The target is the NTP pyrophosphohydrolase MazG putative catalytic core domain-containing protein from Micromonosporaceae.

Target sequence: MDETIWTRVRTARGWLDAANGTGEAELTCRMLKLTEEAGEVAGAWIGFLGQNPRKGVTHTRADVAAELADVAFTALVAIESLGLDARKVLGDCAGKVAGRLDPPAEGEVRRRAD

Starting minibinder sequence: SEELEKQLEEALEELFEKARNVDEAIQDVGIYLADPSLDETGMDLEQLDDQNEDARAENAEAIAEVERLRALIAAQ

In silico complex, binder last:
Amino acid sequence: MDETIWTRVRTARGWLDAANGTGEAELTCRMLKLTEEAGEVAGAWIGFLGQNPRKGVTHTRADVAAELADVAFTALVAIESLGLDARKVLGDCAGKVAGRLDPPAEGEVRRRAD
Amino acid sequence: SEELEKQLEEALEELFEKARNVDEAIQDVGIYLADPSLDETGMDLEQLDDQNEDARAENAEAIAEVERLRALIAAQ
Repeated sequence: MDETIWTRVRTARGWLDAANGTGEAELTCRMLKLTEEAGEVAGAWIGFLGQNPRKGVTHTRADVAAELADVAFTALVAIESLGLDARKVLGDCAGKVAGRLDPPAEGEVRRRAD
Repeated sequence: SEELEKQLEEALEELFEKARNVDEAIQDVGIYLADPSLDETGMDLEQLDDQNEDARAENAEAIAEVERLRALIAAQ
């Protein structure tokens, strides 16, 4: 059995398709569930910091990480629901971010100065 | 049915509104945590945390209503 993250994302998408179909109303629900999950991260972060004086510290580091993982998994299922390969889309995103972090090549600058 | 389709359209509009409310709640929390002097809500963090919790619950309820109506339409 393939137990990779990508197989589990595809399996989750498959179960949702079977249960709820793939109509625009269902896809809208999948997209806007991400908003709910993002709100849970904000709540968990406040609870980790203990910044709500009534509640104090209510969440661990692991709890915050779990909410972030829910956001990530939900987003990957949503990408697959668009008919795209979530692994490739995420990989392209990571490549773009890496490009923004790299300084100009040292040899490139010296060639221009010549 | 035509009536169920109209109800579904209204439920979807409600879902967009509730999702927007969650986005706003997250933004307000973020502004407050970064620099309380930029906060324009007049709320303290306890109130902003409660607002976020309420907004998330309403978003979840709106999703459930869309799913309920979708299932009724599919059963026709």

All structures and outcomes here are a model's predictions, plausible but never checked by experiment.

## Round 1: R56V

What happens when Arg56, on the binder's second helix, becomes valine?

Prediction: R56V is far superior by the score and becomes the parent sequence. Valine lies against target Gly39 and Glu40, as arginine did, and binder Asn59 gains a hydrogen bond to target Thr35. Glycine leaves the target's helical backbone exposed, and a compact nonpolar side chain probably covers that surface better than a long, charged one.

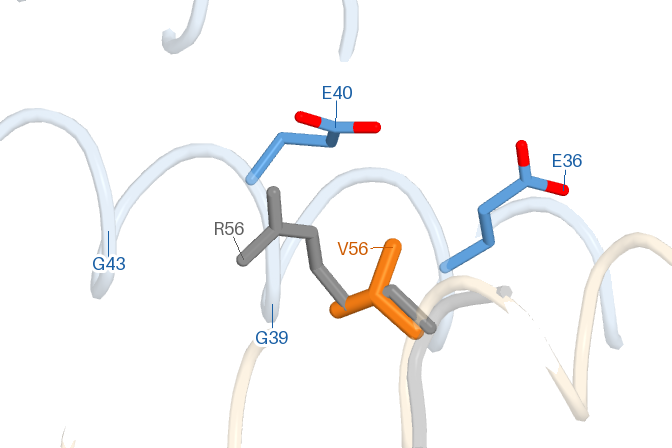
R56V near target Glu36, Gly39, Glu40 and Gly43, with the old side chain in gray, the new one in orange and target residues in blue. The close-ups each come from a single predicted structure, whose polar contacts are dashed; a bond that most other predictions lack is treated as absent in the text.

## Round 2: E46R

How does the binder respond when Glu46, on helix 2, changes to arginine?

Prediction: E46R is expected to reduce affinity and is set aside. Glutamate touches target Asn52 and forms a salt bridge with target Arg54. Arginine touches both and also reaches target Pro53, but the bridge is gone. Placing a positive charge beside Arg54 likely costs more than the added packing returns.

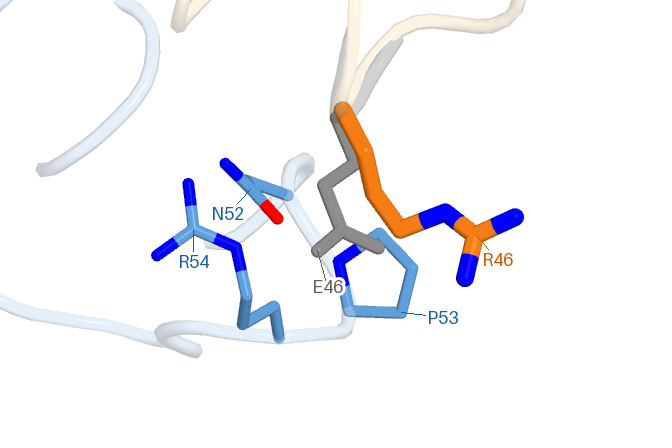
E46R beside target Asn52, Pro53 and Arg54.

## Round 3: E46Q

What if binder Glu46 becomes glutamine, which has a similar shape but no charge?

Prediction: E46Q scores about level with the parent sequence, which stays in place. Glutamine still rests against target Asn52 and Arg54, without the salt bridge. The bridge therefore seems dispensable, and arginine's penalty probably comes from its own charge or bulk.

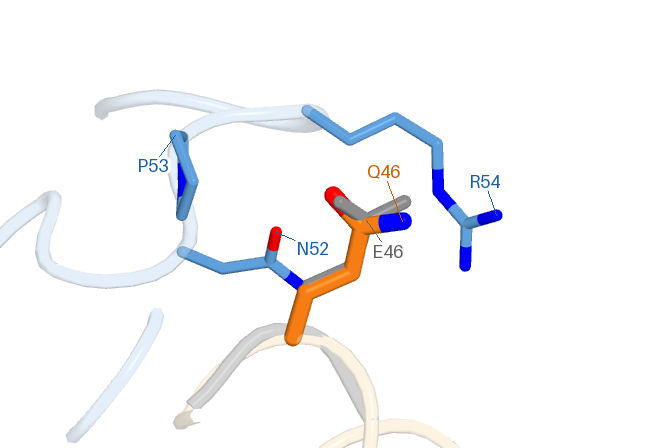
E46Q with target Asn52, Pro53 and Arg54.

## Round 4: N52I

What is the effect of isoleucine in place of the binder's Asn52, on helix 2?

Prediction: N52I brings a predicted loss and is not kept. Asparagine forms a hydrogen bond with the backbone of target Gly39, whereas isoleucine can only lean against that residue. Binder Arg70 also loses a hydrogen bond to target Asn20, while binder Asn59 gains one to the backbone of target Glu36. Covering a polar backbone group without bonding to it may account for part of the loss.

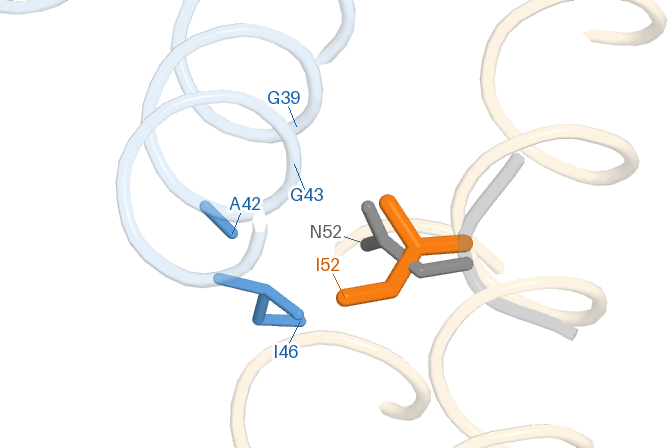
N52I near target Gly39, Ala42, Gly43 and Ile46.

## Round 5: N52R

How does arginine fare as a replacement for binder Asn52?

Prediction: N52R is inferior by the score, so asparagine stays. Arginine preserves the backbone bond to target Gly39 and adds packing against target Ala42 and Gly43. However, it brings a positive charge close to target Lys55, and binder Arg70 again loses a bond to target Asn20. The two replacements suggest that this position suits a small, neutral hydrogen bond donor.

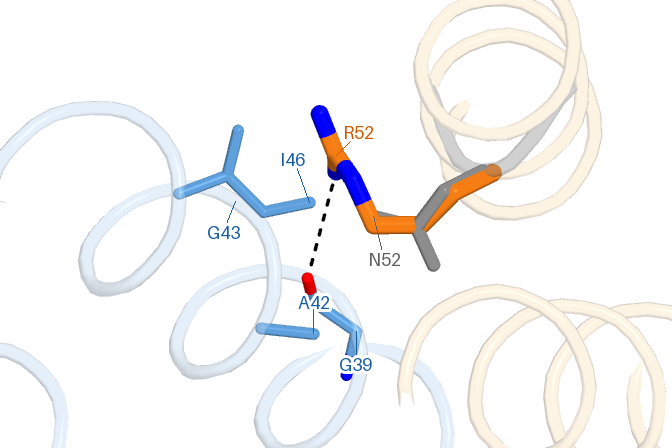
N52R alongside target Gly39, Ala42, Gly43 and Ile46.

## Round 6: I63M

What follows from exchanging Ile63, on binder helix 2, for methionine?

Prediction: Affinity is expected to fall with I63M, and the mutation is dropped. Methionine keeps isoleucine's contacts with target Cys29 and Lys33 and adds target Leu32. Around it, binder Leu15 parts from target Cys29, binder Val56 parts from target Glu40, and binder Asn59 loses its bond to the backbone of target Leu32. The longer side chain seems to make room for itself at its neighbors' expense.

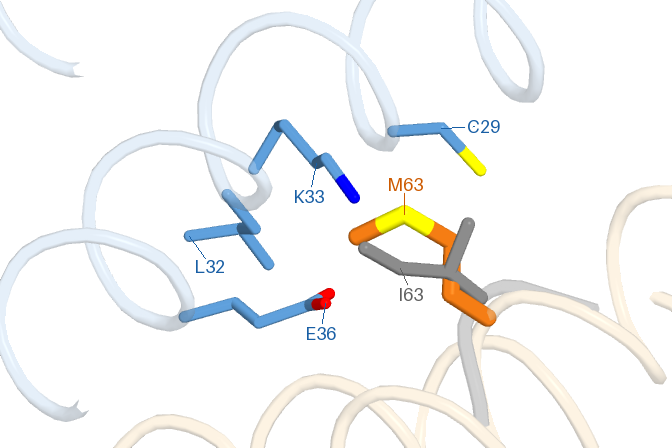
I63M among target Cys29, Leu32, Lys33 and Glu36.

## Round 7: R70A

What happens if Arg70, near the end of binder helix 2, is shortened to alanine?

Prediction: R70A leaves the score essentially unchanged and is not adopted. Arginine lies against target Asn20 and bonds to its side chain and backbone, while alanine has no lasting contact with the target. Binder Glu67 picks up packing and a hydrogen bond with target Asn20, which may compensate. Binder Asn59 loses its bond to target Thr35.

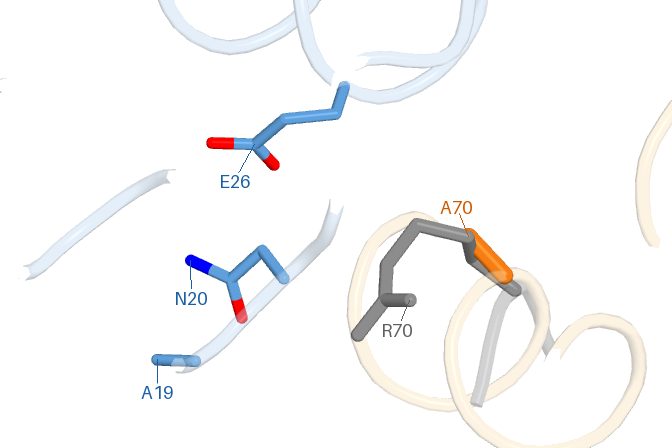
R70A near target Ala19, Asn20 and Glu26.

## Round 8: D49V

How does valine compare with aspartate at position 49 of binder helix 2?

Prediction: D49V is a large predicted loss, and the parent sequence stands. Aspartate touches target Ile46, accepts a hydrogen bond from target Asn52 and forms a salt bridge with target Lys55. The model cannot place the valine variant reliably, so its contacts are unknown. A valine side chain can make neither polar interaction, which is a likely cause.

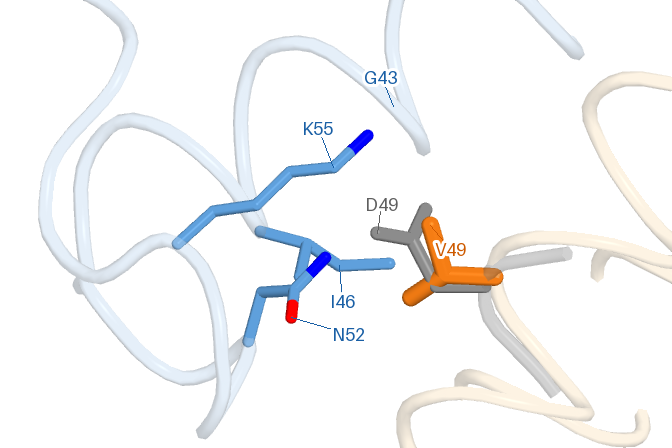
D49V with target Gly43, Ile46, Asn52 and Lys55.

## Round 9: E53R

What does arginine do in place of Glu53, on binder helix 2?

Prediction: E53R is expected to reduce affinity, so glutamate remains. Its salt bridge with target Lys55 gives way to two positive charges in close proximity. Trading attraction for repulsion is the simplest explanation.

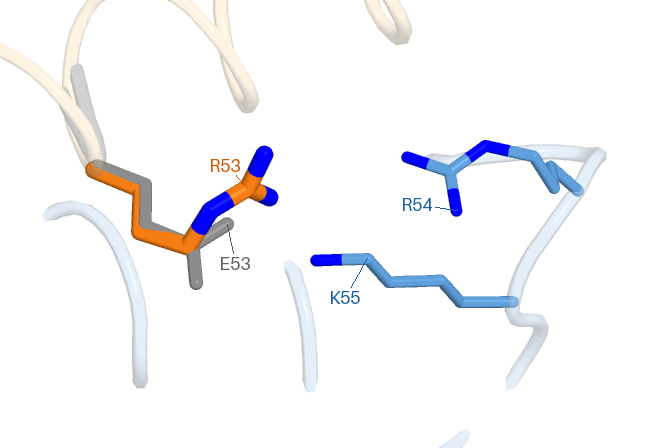
E53R beside target Arg54 and Lys55.

## Round 10: F16I

On the binder's first helix, what happens when Phe16 becomes isoleucine?

Prediction: F16I yields neither a predicted gain nor a loss, and phenylalanine is retained. The ring covers target Thr28 and Leu32, whereas isoleucine only grazes Leu32. The contacts do not explain why the thinner packing costs so little.

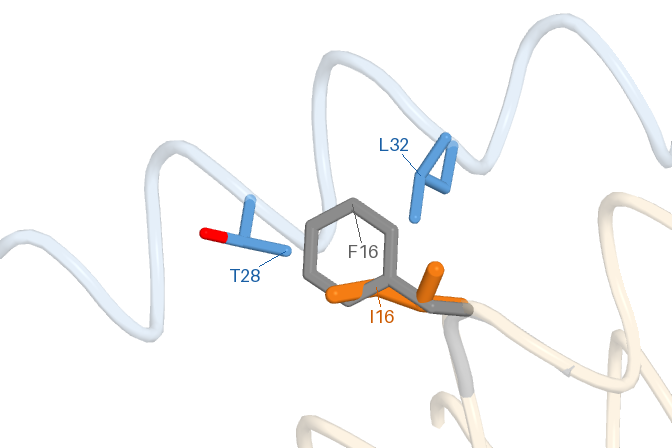
F16I next to target Thr28 and Leu32.

## Round 11: L45M

What is the result of changing Leu45, on binder helix 2, to methionine?

Prediction: L45M is expected to enhance affinity and joins R56V in the parent sequence. Leucine contacts target Gln51, and methionine reaches target Ile46 as well. Binder Asp49 also gains packing against target Asn52. The flexible, unbranched side chain probably helps by extending to a nonpolar surface that leucine misses.

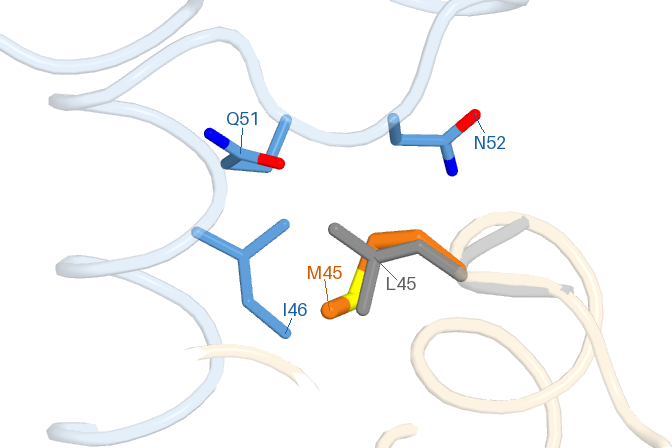
L45M near target Ile46, Gln51 and Asn52.

## Round 12: V56N

What if binder Val56 is replaced with asparagine, similar in size but polar?

Prediction: By the score, V56N is far inferior, and valine stays. Asparagine still touches target Gly39 and even bonds to its backbone, but it gives up the contact with target Glu40. Binder Asn59 also loses its bond to target Thr35. Since both arginine and asparagine fall well behind valine, compact nonpolar packing appears to matter more here than an extra hydrogen bond.

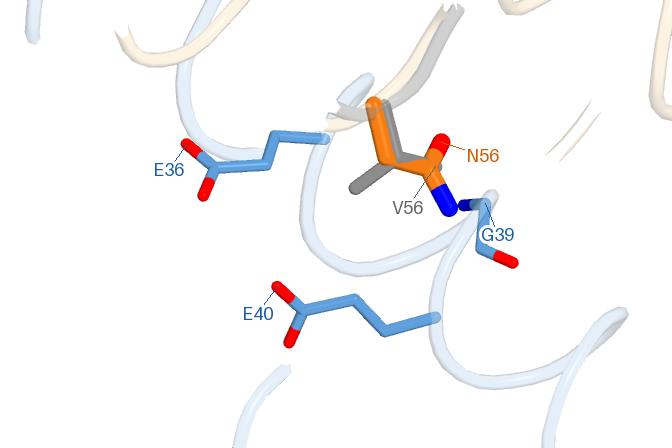
V56N with target Glu36, Gly39 and Glu40.

## Round 13: D49T

How does threonine, with its hydroxyl group, perform in place of binder Asp49?

Prediction: D49T is expected to reduce affinity sharply and is discarded. Threonine only brushes target Ile46 and Asn52, making neither aspartate's hydrogen bond to target Asn52 nor its salt bridge to target Lys55. Together with the valine result, this points to a need for the carboxylate, although the branched shape that both replacements share could also contribute.

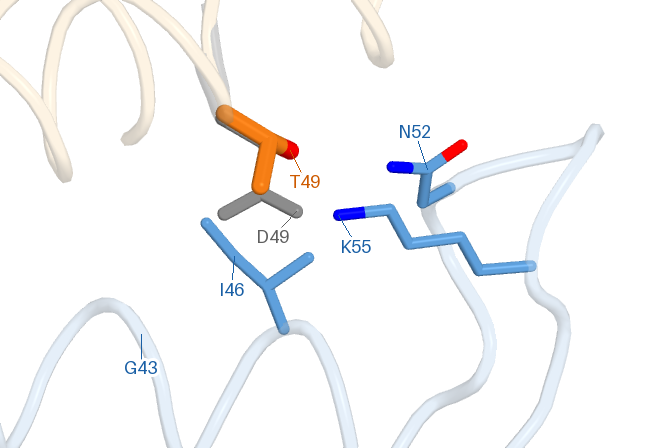
D49T among target Gly43, Ile46, Asn52 and Lys55.

## Round 14: E67R

What comes of switching Glu67, on binder helix 2, to arginine?

Prediction: E67R gives a predicted gain, making the parent sequence R56V+L45M+E67R. Glutamate sits close to target Glu26, another negative charge. Arginine forms a salt bridge with that residue, keeps the contact with target Cys29 and adds one with target Asn20. Turning repulsion into attraction probably outweighs the loss of the bond between binder Asn59 and target Thr35.

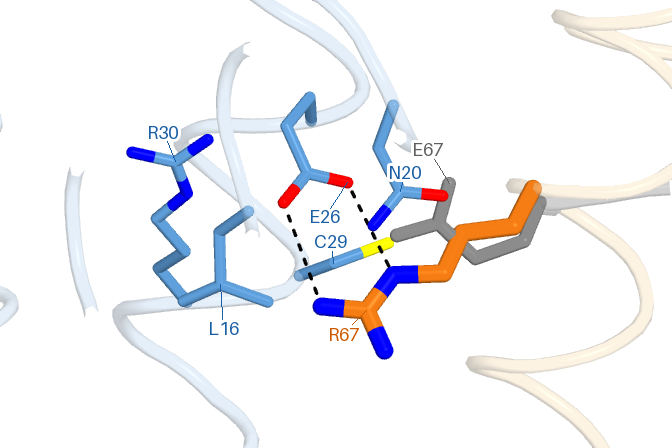
E67R near target Leu16, Asn20, Glu26, Cys29 and Arg30.

## Round 15: N59L

What happens when Asn59, on binder helix 2, becomes leucine?

Prediction: N59L roughly ties with the parent sequence by the score and is not carried forward. Leucine keeps the contact with target Glu36 and adds target Thr35, but lacks asparagine's bond to the backbone of target Leu32. Binder Leu15 and Ala19 lose touch with target Cys29 and Thr35, respectively. The new packing may offset these losses.

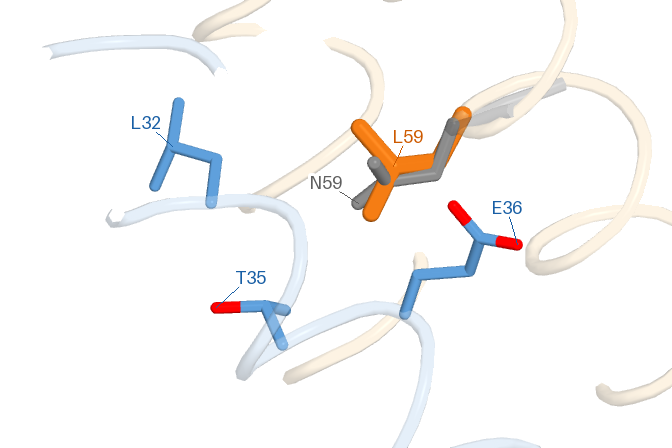
N59L beside target Leu32, Thr35 and Glu36.

## Round 16: L12V

How does the design respond to valine in place of Leu12, on binder helix 1?

Prediction: Expected affinity holds about steady with L12V, and leucine remains. Leucine spans target Ala25 and Thr28, while the shorter valine reaches only Ala25. Binder Leu15 now meets target Thr28, so a neighbor may be making up the difference.

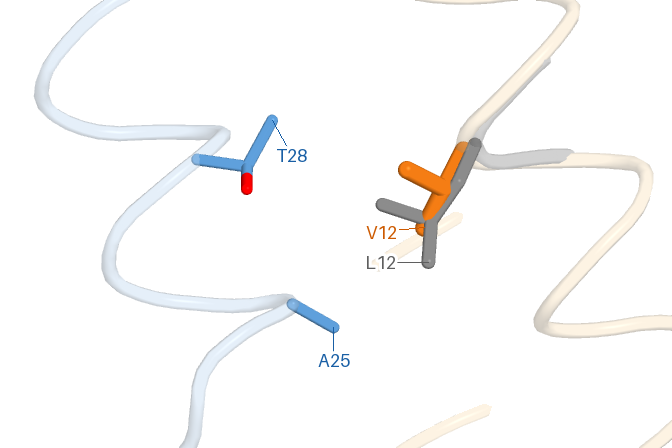
L12V with target Ala25 and Thr28.

## Round 17: N59T

What is the effect of threonine in place of binder Asn59?

Prediction: N59T makes little difference to the score, so the parent sequence is unchanged. Threonine stays against target Glu36 without the backbone bond to target Leu32, and binder Asp49 loses its packing against target Asn52. Both replacements at position 59 give up that backbone bond at no clear cost, suggesting that it is not essential.

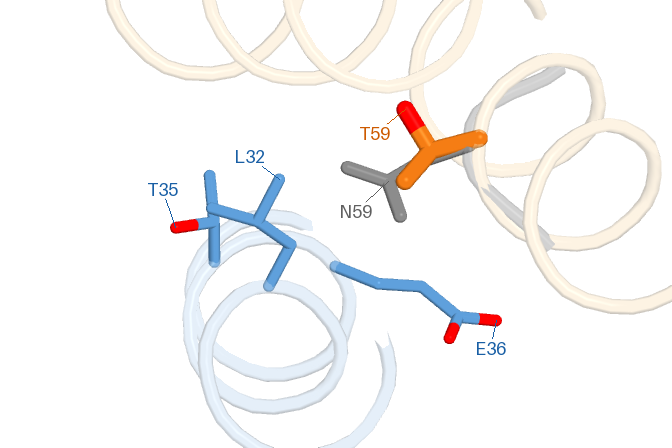
N59T near target Leu32, Thr35 and Glu36.

## Round 18: D23R

What follows when Asp23, on binder helix 1, changes to arginine?

Prediction: No appreciable change in affinity is expected from D23R, and it is not taken up. Aspartate only skims target Thr35, and arginine finds no consistent partner on the target. Binder Asn59 regains its bond to target Thr35. Position 23 probably lies too far toward the edge of the interface for its charge to matter.

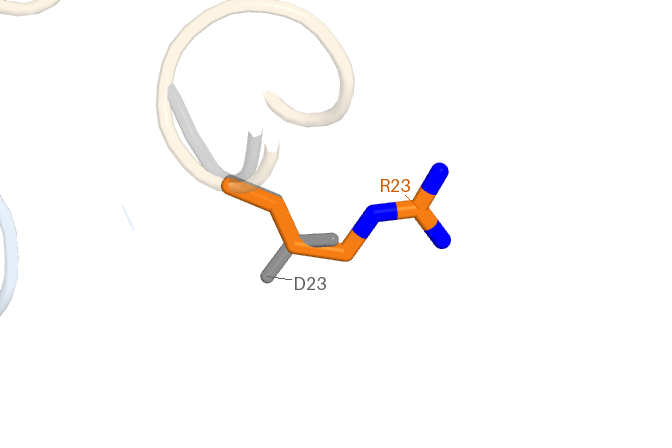
A close view of D23R, with no target residue near enough to be drawn.

## What the predictions favor

The best design is R56V+L45M+E67R. It is far superior to the start by the score, and its interface is modelled with confidence.

Final sequence: SEELEKQLEEALEELFEKARNVDEAIQDVGIYLADPSLDETGMDMEQLDDQNEDAVAENAEAIAEVRRLRALIAAQ

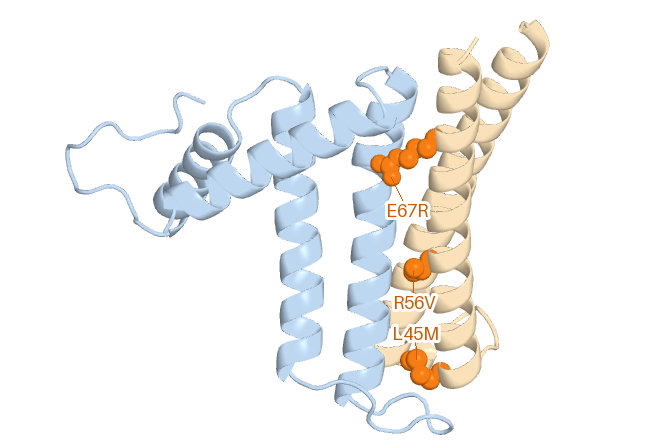
The whole final complex, with the target in pale blue, the binder in pale orange and the side chains of R56V+L45M+E67R as orange spheres.

The predictions favor a binder whose second helix matches the target's local charges. Binder Asp49 and Glu53 should stay acidic opposite target Lys55, with Asp49 especially sensitive to replacement, while arginine at binder position 67 suits target Glu26. Binder position 46 accepts glutamate or glutamine. Arginine is disfavored at binder positions 46, 52 and 53, where it approaches target Arg54 or Lys55.

Around target Gly39, the model prefers compact, nonpolar valine at binder position 56 and a backbone-bonding asparagine at binder position 52. Methionine is favored at binder position 45, where it reaches target Ile46, but isoleucine is preferred at 63, where methionine appears to disturb nearby contacts.

Binder helix 1 supplies a nonpolar strip from Leu8 to Leu33 and tolerates the smaller side chains tried at 12 and 16. Binder positions 23, 59 and 70 also tolerate the mutations tried. The changes most worth avoiding, by these predictions, are removing the carboxylate of binder Asp49 and putting a polar or charged side chain in place of binder Val56.